# A nanobody against a polymerase beta nucleotidyltransferase domain

The surface covered by this nanobody combined a helical face, rich in aromatic and other nonpolar side chains, with loops where charged residues surrounded a phenylalanine and a glycine. It belonged to a polymerase beta nucleotidyltransferase domain-containing protein from the Parcubacteria group. All structures and binding outcomes here were computed, not measured.

Target sequence: MSKDKVKKIVCSYAAELKKSNFPFASIFWFGSTAKGLANKFSDIDVAIFSDKLRRFENSSALWMAGSNVDGRIEPHGFTVADFNDKNNPMVNEIKKTGIRIV

Starting nanobody: QVKLEESGGGLVQAGGSLRLSCAASGSTFSIYKMGWFRQAPGKEREFVADIVLSTGRTYYADSVKGRFTIYRDNYKNTVYLQMNSLKPEDTAVYYCNAYDPDEVRKYWGQGTQVTVSS

Co-folded model of the target and the binder:
């Protein structure tokens, strides 16, 4: 699975969230597919930063949107404040190696 | 061509346990992952758990982490959801889901009712 194909999938995911009126500040593509290390069975890791995600029940919209675009999408929801949380190893990985899509 | 059949739902008291099953049949060769969503009356469908069939990697919604376990049968296209320490807020119709990346297609079951009484 090419990096260009995965990027198109992630852009479609962002469009799906916009179409469903889910508010977000930013979306990052990260993990093995963003590093070019993936095969067709790899997860497509996507980080969504949104204050709507202060309530965990709102994260279900992220999974529904993923299933409508490509079932390999694994969404990871964060609040906007989480972007500055130095104690979150996943956020640290996103900032270090992730690709901002929006 | 993929049919999903859920079973194992029912009525249980709070603190109890249930095990849901989802059997996939038909053209199942390229199913990437299977999982569970649930929908309570008047609420939107929400993610519960899934498992990537090739690796066994699992993911859980925060609301069920530590209480629910998803696992697969290695010899069948069947996944299970073991639900422990059930709470009234777990009451919902539970839907099995499967994704086939080669067909670019998602499949849903008809759902099984889980009712947790206080």
């Amino acid at each position: 699975m090419s990096k260009d194909k995965v990027k198109k999938i992630v852009c479609s995911y962002a469009a799906e969230l916009k179409k469903s009126n889910f508010p977000f500040a930013s979306i990052f593509w990260f993990g093995s597919t963003a590093k070019g290390l993936a095969n067709k069975f790899s997860d497509i890791d996507v980080a969504i930063f949104s204050d709507k995600l202060r309530r965990f029940e709102n994260s279900s919209a992220l999974w529904m949107a993923g299933s409508n675009v490509d079932g390999r999408i694994e969404p990871h929801g964060f609040t906007v404040a989480d972007f500055n949380d130095k104690n979150n190893p996943m956020v640290n990985e996103i900032k270090k190696t992730g690709i901002r899509i929006v | 061509q993929v049919k999903l059949e859920e079973s194992g739902g029912g009525l249980v008291q709070a603190g109890g346990s249930l095990r849901l099953s989802c059997a996939a049949s038909g053209s199942t060769f390229s199913i990437y992952k299977m999982g569970w969503f649930r929908q309570a009356p008047g609420k939107e469908r929400e993610f519960v758990a899934d498992i990537v069939l090739s690796t066994g990697r699992t993911y859980y919604a925060d609301s069920v982490k530590g209480r629910f376990t998803i696992y697969r049968d290695n010899y069948k296209n069947t996944v299970y959801l073991q639900m422990n320490s059930l709470k009234p807020e777990d009451t919902a119709v539970y839907y099995c889901n499967a994704y086939d990346p080669d067909e670019v297609r998602k499949y849903w079951g008809q759902g099984t009712q889980v009712t947790v009484s206080s």

Numbering runs sequentially along each chain and follows no antibody scheme. Every replacement was made in the binder.

## 1. F29S

Modeling suggested that, upon F29S in CDR1, the binder lost affinity for the target. F29 had made no lasting contact with the target, and the serine variant could not be placed reliably, so the contacts did not explain the loss. The starting design was kept.

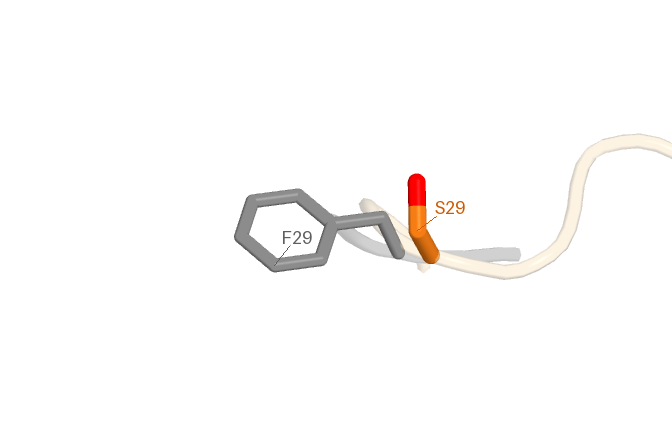
F29S, with the old side chain gray and the new one orange; target residues, blue in the close-ups, are too distant to appear here. Here and below, any dashes link polar atoms that lie close in one sampled model; the text follows the consensus of the predictions, so the two can differ.

## 2. K106H

K106H in CDR3 yielded a binder predicted to grip far less firmly than the starting design. The lysine had rested against target S67 and hydrogen-bonded to target N68. With histidine, no trustworthy binding mode emerged, perhaps because a rigid ring fitted poorly beside those residues. The lysine stayed.

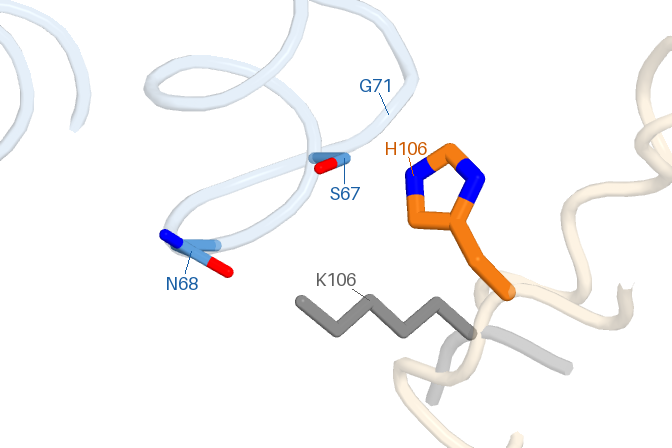
K106H beside target S67, N68 and G71.

## 3. Y99N

The Y99N variant was computed to perform far worse than the starting design and was dropped. This CDR3 tyrosine had lain across target D70 and G71, with a hydrogen bond to D70. The variant's placement was uncertain, but asparagine was probably too small to cover the loop as a ring could.

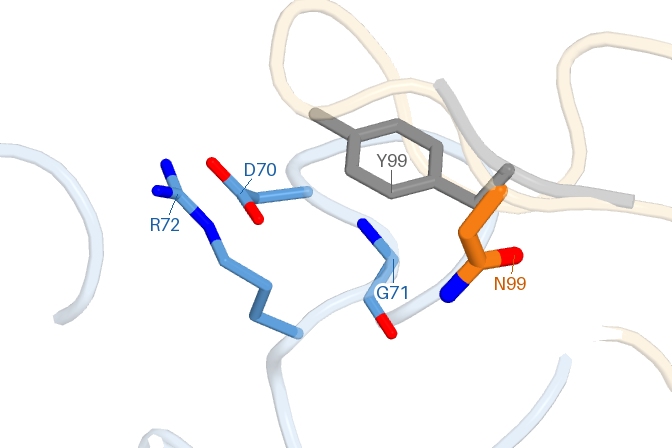
Y99N superposed on the earlier pose, with target D70, G71 and R72.

## 4. D50E

Upon D50E in CDR2, the binder lost modeled affinity relative to the start. The aspartate had only grazed target W63, and the glutamate variant found no convincing pose. The extra methylene may have pushed a charge too near that indole, although so light a contact was thin evidence. D50 was retained.

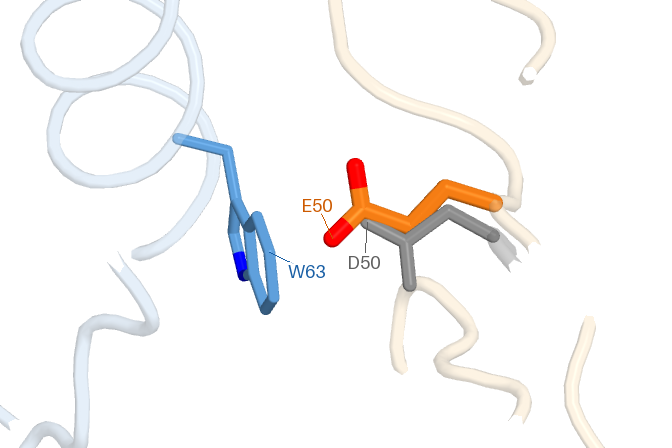
D50E next to target W63.

## 5. F29S, V52R and Y99F

Together, F29S, V52R and Y99F gave a binder expected to hold the target less firmly than the starting design. Beforehand, F29 had had no steady partner, V52 in CDR2 had brushed target D43, and Y99 had covered target D70 and G71 while hydrogen-bonding to D70. The new complex was too uncertain to show which replacement mattered, and the set was discarded.

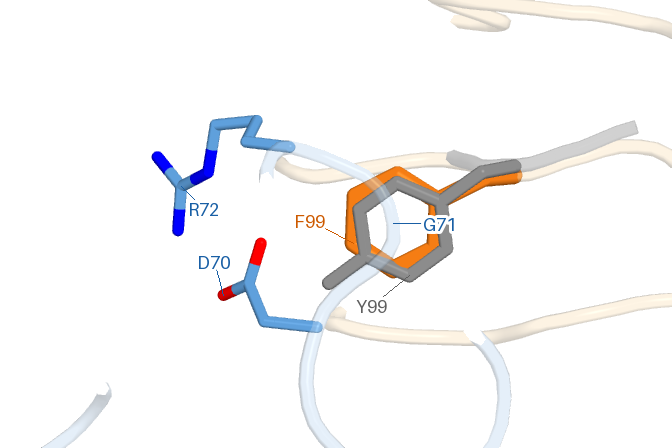
Y99F with target D70, G71 and R72.

## 6. F29S, P101V and K106T

The variant carrying F29S, P101V and K106T was predicted to perform far better than the starting design. In CDR3, P101 had touched only target R72, whereas valine reached target K40 and F41 as well. A branched hydrocarbon plausibly suited that phenyl ring and the aliphatic stems of the two basic residues. T106 hydrogen-bonded to the backbone of target S67, in place of the lysine's packing on S67 and bond to N68. S29 made no steady contact.

Elsewhere, binder Y32 lost its hydrogen bond to the backbone of target F41, and binder R45 and S63 left target M64 and F56, respectively. The new contacts pointed to CDR3, but no single replacement could be credited. All three were carried forward as the best design so far.

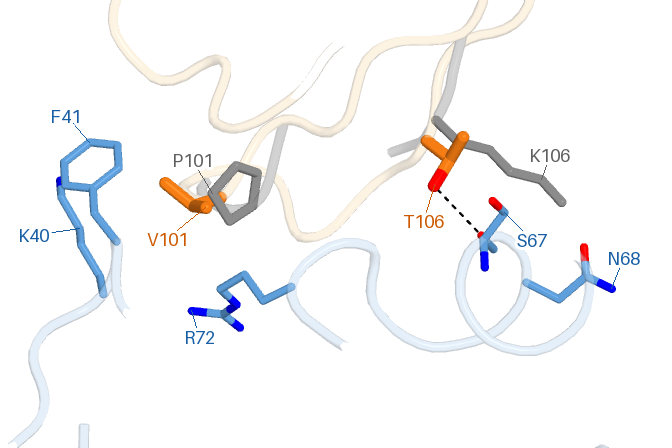
P101V and K106T among target K40, F41, S67, N68 and R72.

## 7. K33T

Modeling indicated that K33T in CDR1 cost much affinity relative to the best design so far. The lysine had lain against target G71 and hydrogen-bonded to its backbone. Threonine was presumably too short to do the same, though the variant had no reliable pose to confirm it. K33 stayed.

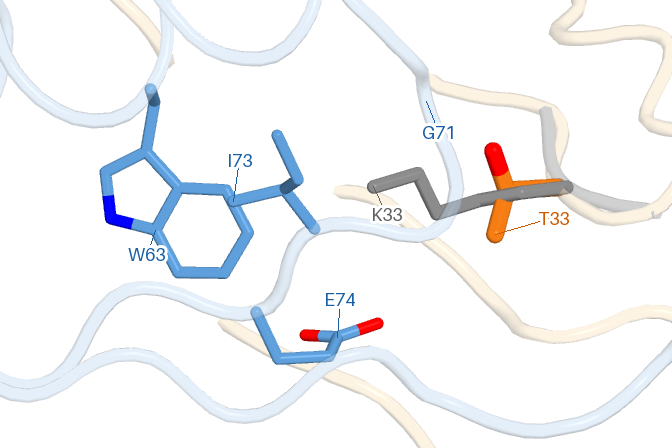
K33T superposed on the earlier pose, with target W63, G71, I73 and E74.

## 8. S54R

S54R in CDR2 produced a binder predicted to grip more firmly than the best design so far. The serine had had no steady partner, but arginine reached target F41, and binder R45 regained its contact with target M64. Arginine's long stem and flat, charged tip both sit well against aromatic rings, which may account for the gain. R54 was carried forward.

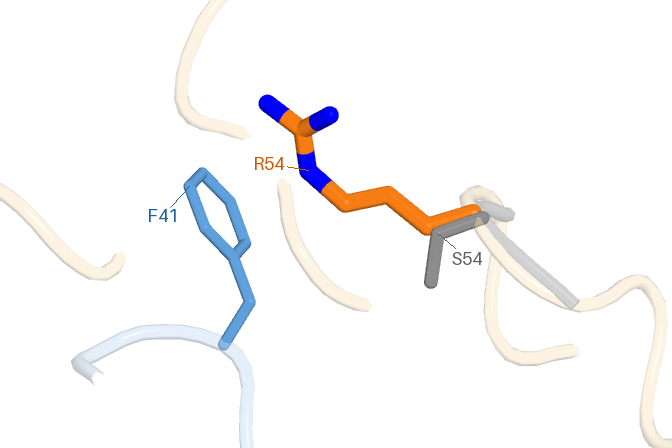
S54R beside target F41.

## 9. Y99F

The Y99F variant performed better in the predictions than the best design so far, and took its place. Phenylalanine kept the packing against target D70, G71 and R72 while giving up the hydrogen bond to D70; binder R45 again left target M64.

The ring therefore seemed to be the useful part, and the hydroxyl may not have repaid the cost of shedding its water. The same replacement had been in the losing set of step 5, on a different background, a reminder that a group's result need not apply to each member.

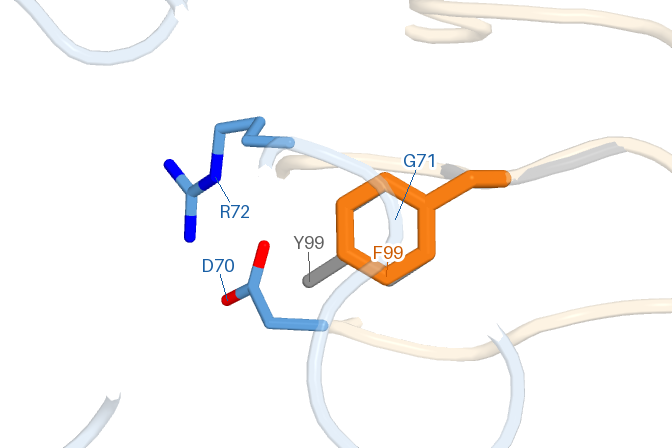
Y99F against target D70, G71 and R72.

## 10. V52T, R105E and T106K

Upon V52T, R105E and T106K, modeled affinity fell far below that of the best design so far. T52 skimmed target D43 just as valine had, and CDR3 position 105 had no steady contact with either charge. K106 kept both the packing and the backbone bond at target S67 and added a hydrogen bond to target N68.

However, binder Y32 and K33 both lost their packing against target G71, as did binder F47 against target S60. This suggested a less snug seating that one extra bond could not offset. The cause could not be assigned to one replacement, and none was kept.

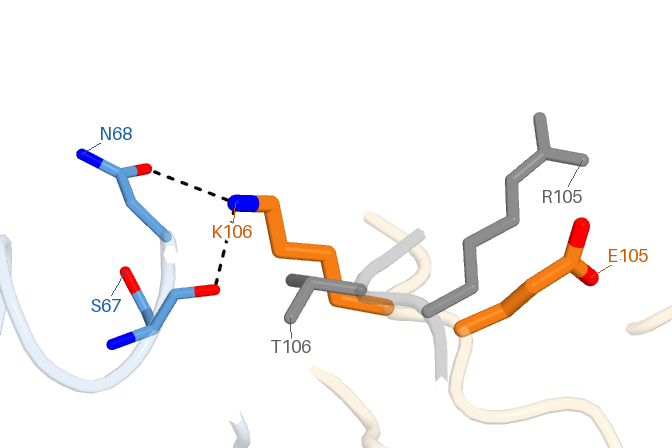
T106K and R105E, with target S67 and N68.

## 11. Y32R

Y32R in CDR1 gave a far weaker predicted grip than the best design so far. The tyrosine had contacted target F41, G71 and R72 and hydrogen-bonded to target D43. Arginine formed a salt bridge with D43, bonded to the F41 backbone and lay against F41, D43 and R72, but no longer against G71.

These contacts looked favorable and did not readily explain so large a loss. Possibly the ring fitted better, or a positive charge was unwelcome beside target R72. Y32 was retained.

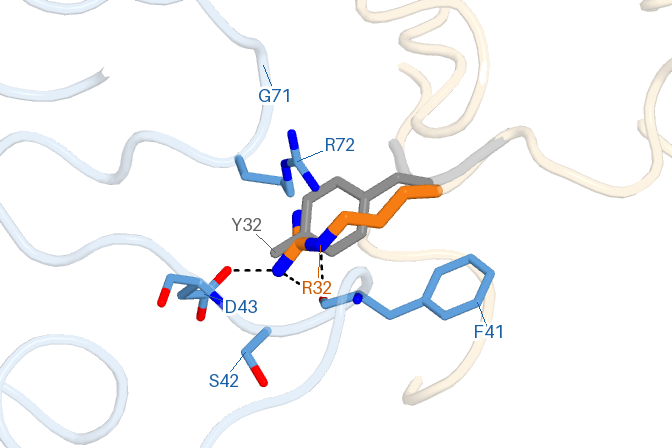
Y32R among target F41, S42, D43, G71 and R72.

## 12. R57K, F99M and T106K

The variant with R57K, F99M and T106K was computed to fare far worse than the best design so far and was set aside. R57 in CDR2, paired with target D43 at the start, had by now formed a salt bridge with target E74. F99 had covered the loop around target G71, and T106 had bonded to the backbone of target S67. Keeping the charge at 57 and a nonpolar side chain at 99 was not enough in this combination, but without a dependable pose the cause remained open.

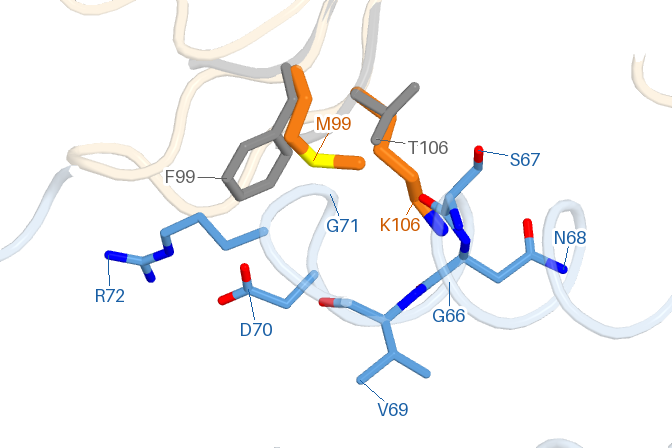
F99M and T106K superposed on the earlier pose, with target residues G66 through R72.

## 13. S30Y, D102G and T106P

Modeling suggested that S30Y, D102G and T106P sharply lowered affinity compared with the best design so far. S30 in CDR1 had only brushed target F41, while in CDR3 D102 had formed a salt bridge with target K40 and T106 had bonded to target S67. Glycine cannot make that bridge, proline cannot donate a hydrogen bond, and either might reshape the loop. These remained inferences, since the variant could not be placed with confidence. None was adopted.

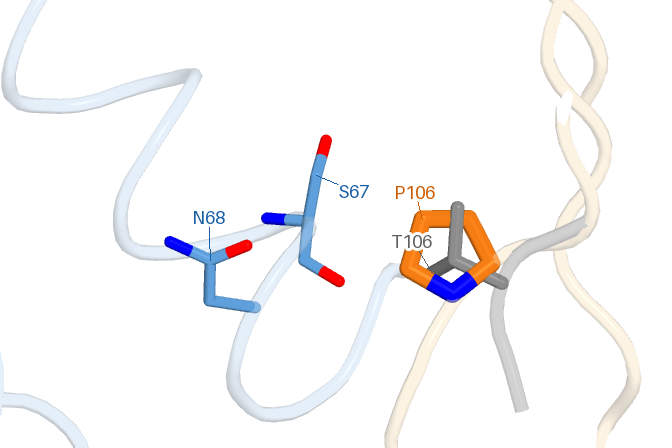
T106P superposed on the earlier pose, with target S67 and N68.

## 14. F99N

F99N left a binder expected to grip far less firmly than the best design so far. Where phenylalanine had spanned target D70, G71 and R72, asparagine touched only G71. Binder V104 picked up a contact with D70, but binder V101 lost target K40. Together with steps 3 and 9, this argued for a broad aromatic face over the loop, whose glycine leaves the backbone accessible. F99 stayed.

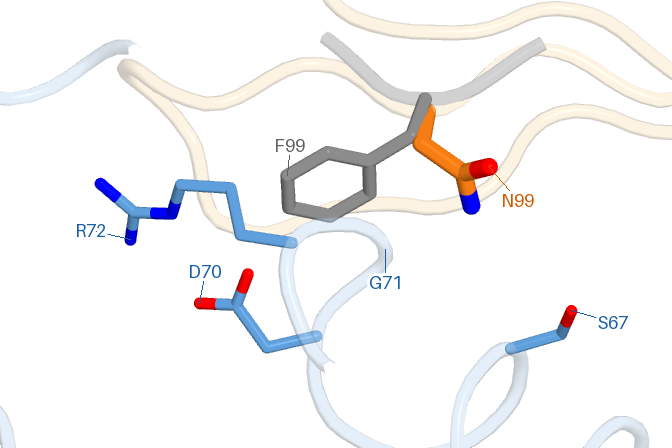
F99N with target S67, D70, G71 and R72.

## 15. K33D, N97Q and V101Y

The K33D, N97Q and V101Y variant was predicted to perform far worse than the best design so far. K33 had bonded to the backbone of target G71, N97 in CDR3 had grazed target S67, and V101 had nestled against target K40, F41 and R72. Aspartate could not replace lysine as a hydrogen-bond donor, and tyrosine may have crowded the valine's site. No credible pose emerged to separate these effects, and the set was dropped.

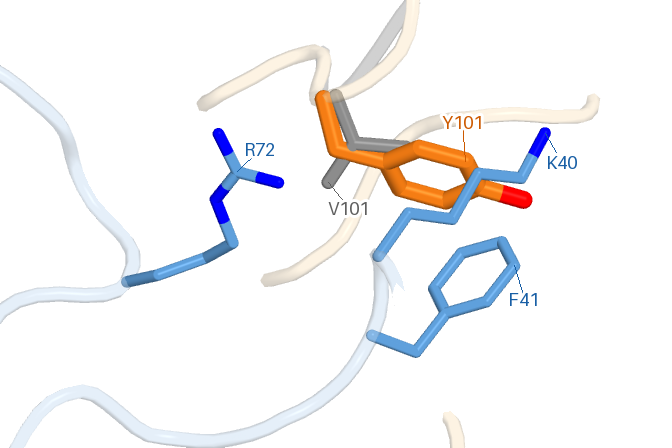
V101Y superposed on the earlier pose, with target K40, F41 and R72.

## 16. R57N, F99Y and T106K

Upon R57N, F99Y and T106K, the binder lost much computed affinity relative to the best design so far. Asparagine removed the charge that had paired with target E74. The other two restored starting residues, opposite the target's G71 loop and S67 respectively, and step 9 had already favored phenylalanine over tyrosine. The complex was poorly defined, and although T106K had appeared in three losing sets, it had never been tested alone. None of these replacements was kept.

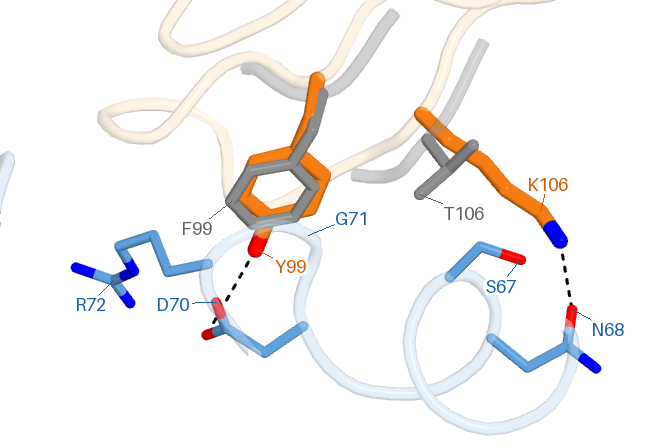
F99Y and T106K with target S67, N68, D70, G71 and R72.

## What this target wants from a binder

The best design overall came from step 9. It carried F29S, S54R, Y99F, P101V and K106T, had a confidently modeled interface, and was predicted to bind far better than the start.

Final nanobody: QVKLEESGGGLVQAGGSLRLSCAASGSTSSIYKMGWFRQAPGKEREFVADIVLRTGRTYYADSVKGRFTIYRDNYKNTVYLQMNSLKPEDTAVYYCNAFDVDEVRTYWGQGTQVTVSS

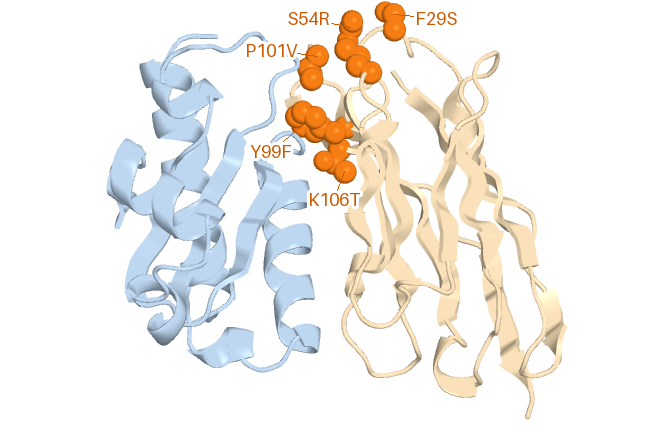
The final complex, with the target pale blue, the binder pale orange and side chains that differ from the start as orange spheres.

The predictions favored close coverage of the target's loops. Around target G71, that meant aromatic rings at binder positions 32 and 99, with phenylalanine preferred at 99, and a lysine at 33 to reach the backbone. Target F41 was best served by a long arginine at binder position 54. A compact valine at 101 and a threonine at 106, bonded to the backbone of target S67, were favored as part of a group.

Salt bridges from binder R57 and D102 to target E74 and K40 accompanied this packing, though neither was tested alone. Binder F37, F47, Y59, D62 and W108 covered the helical face at target F56, S60, W63 and M64 and were never varied.

The predictions disfavored trading either ring for the polar or charged residues tried, shortening K33, lengthening D50 and putting histidine at 106. Extra hydrogen bonds and salt bridges were a poor guide on their own: variants that gained them while losing packing on target G71 were predicted to bind far less well.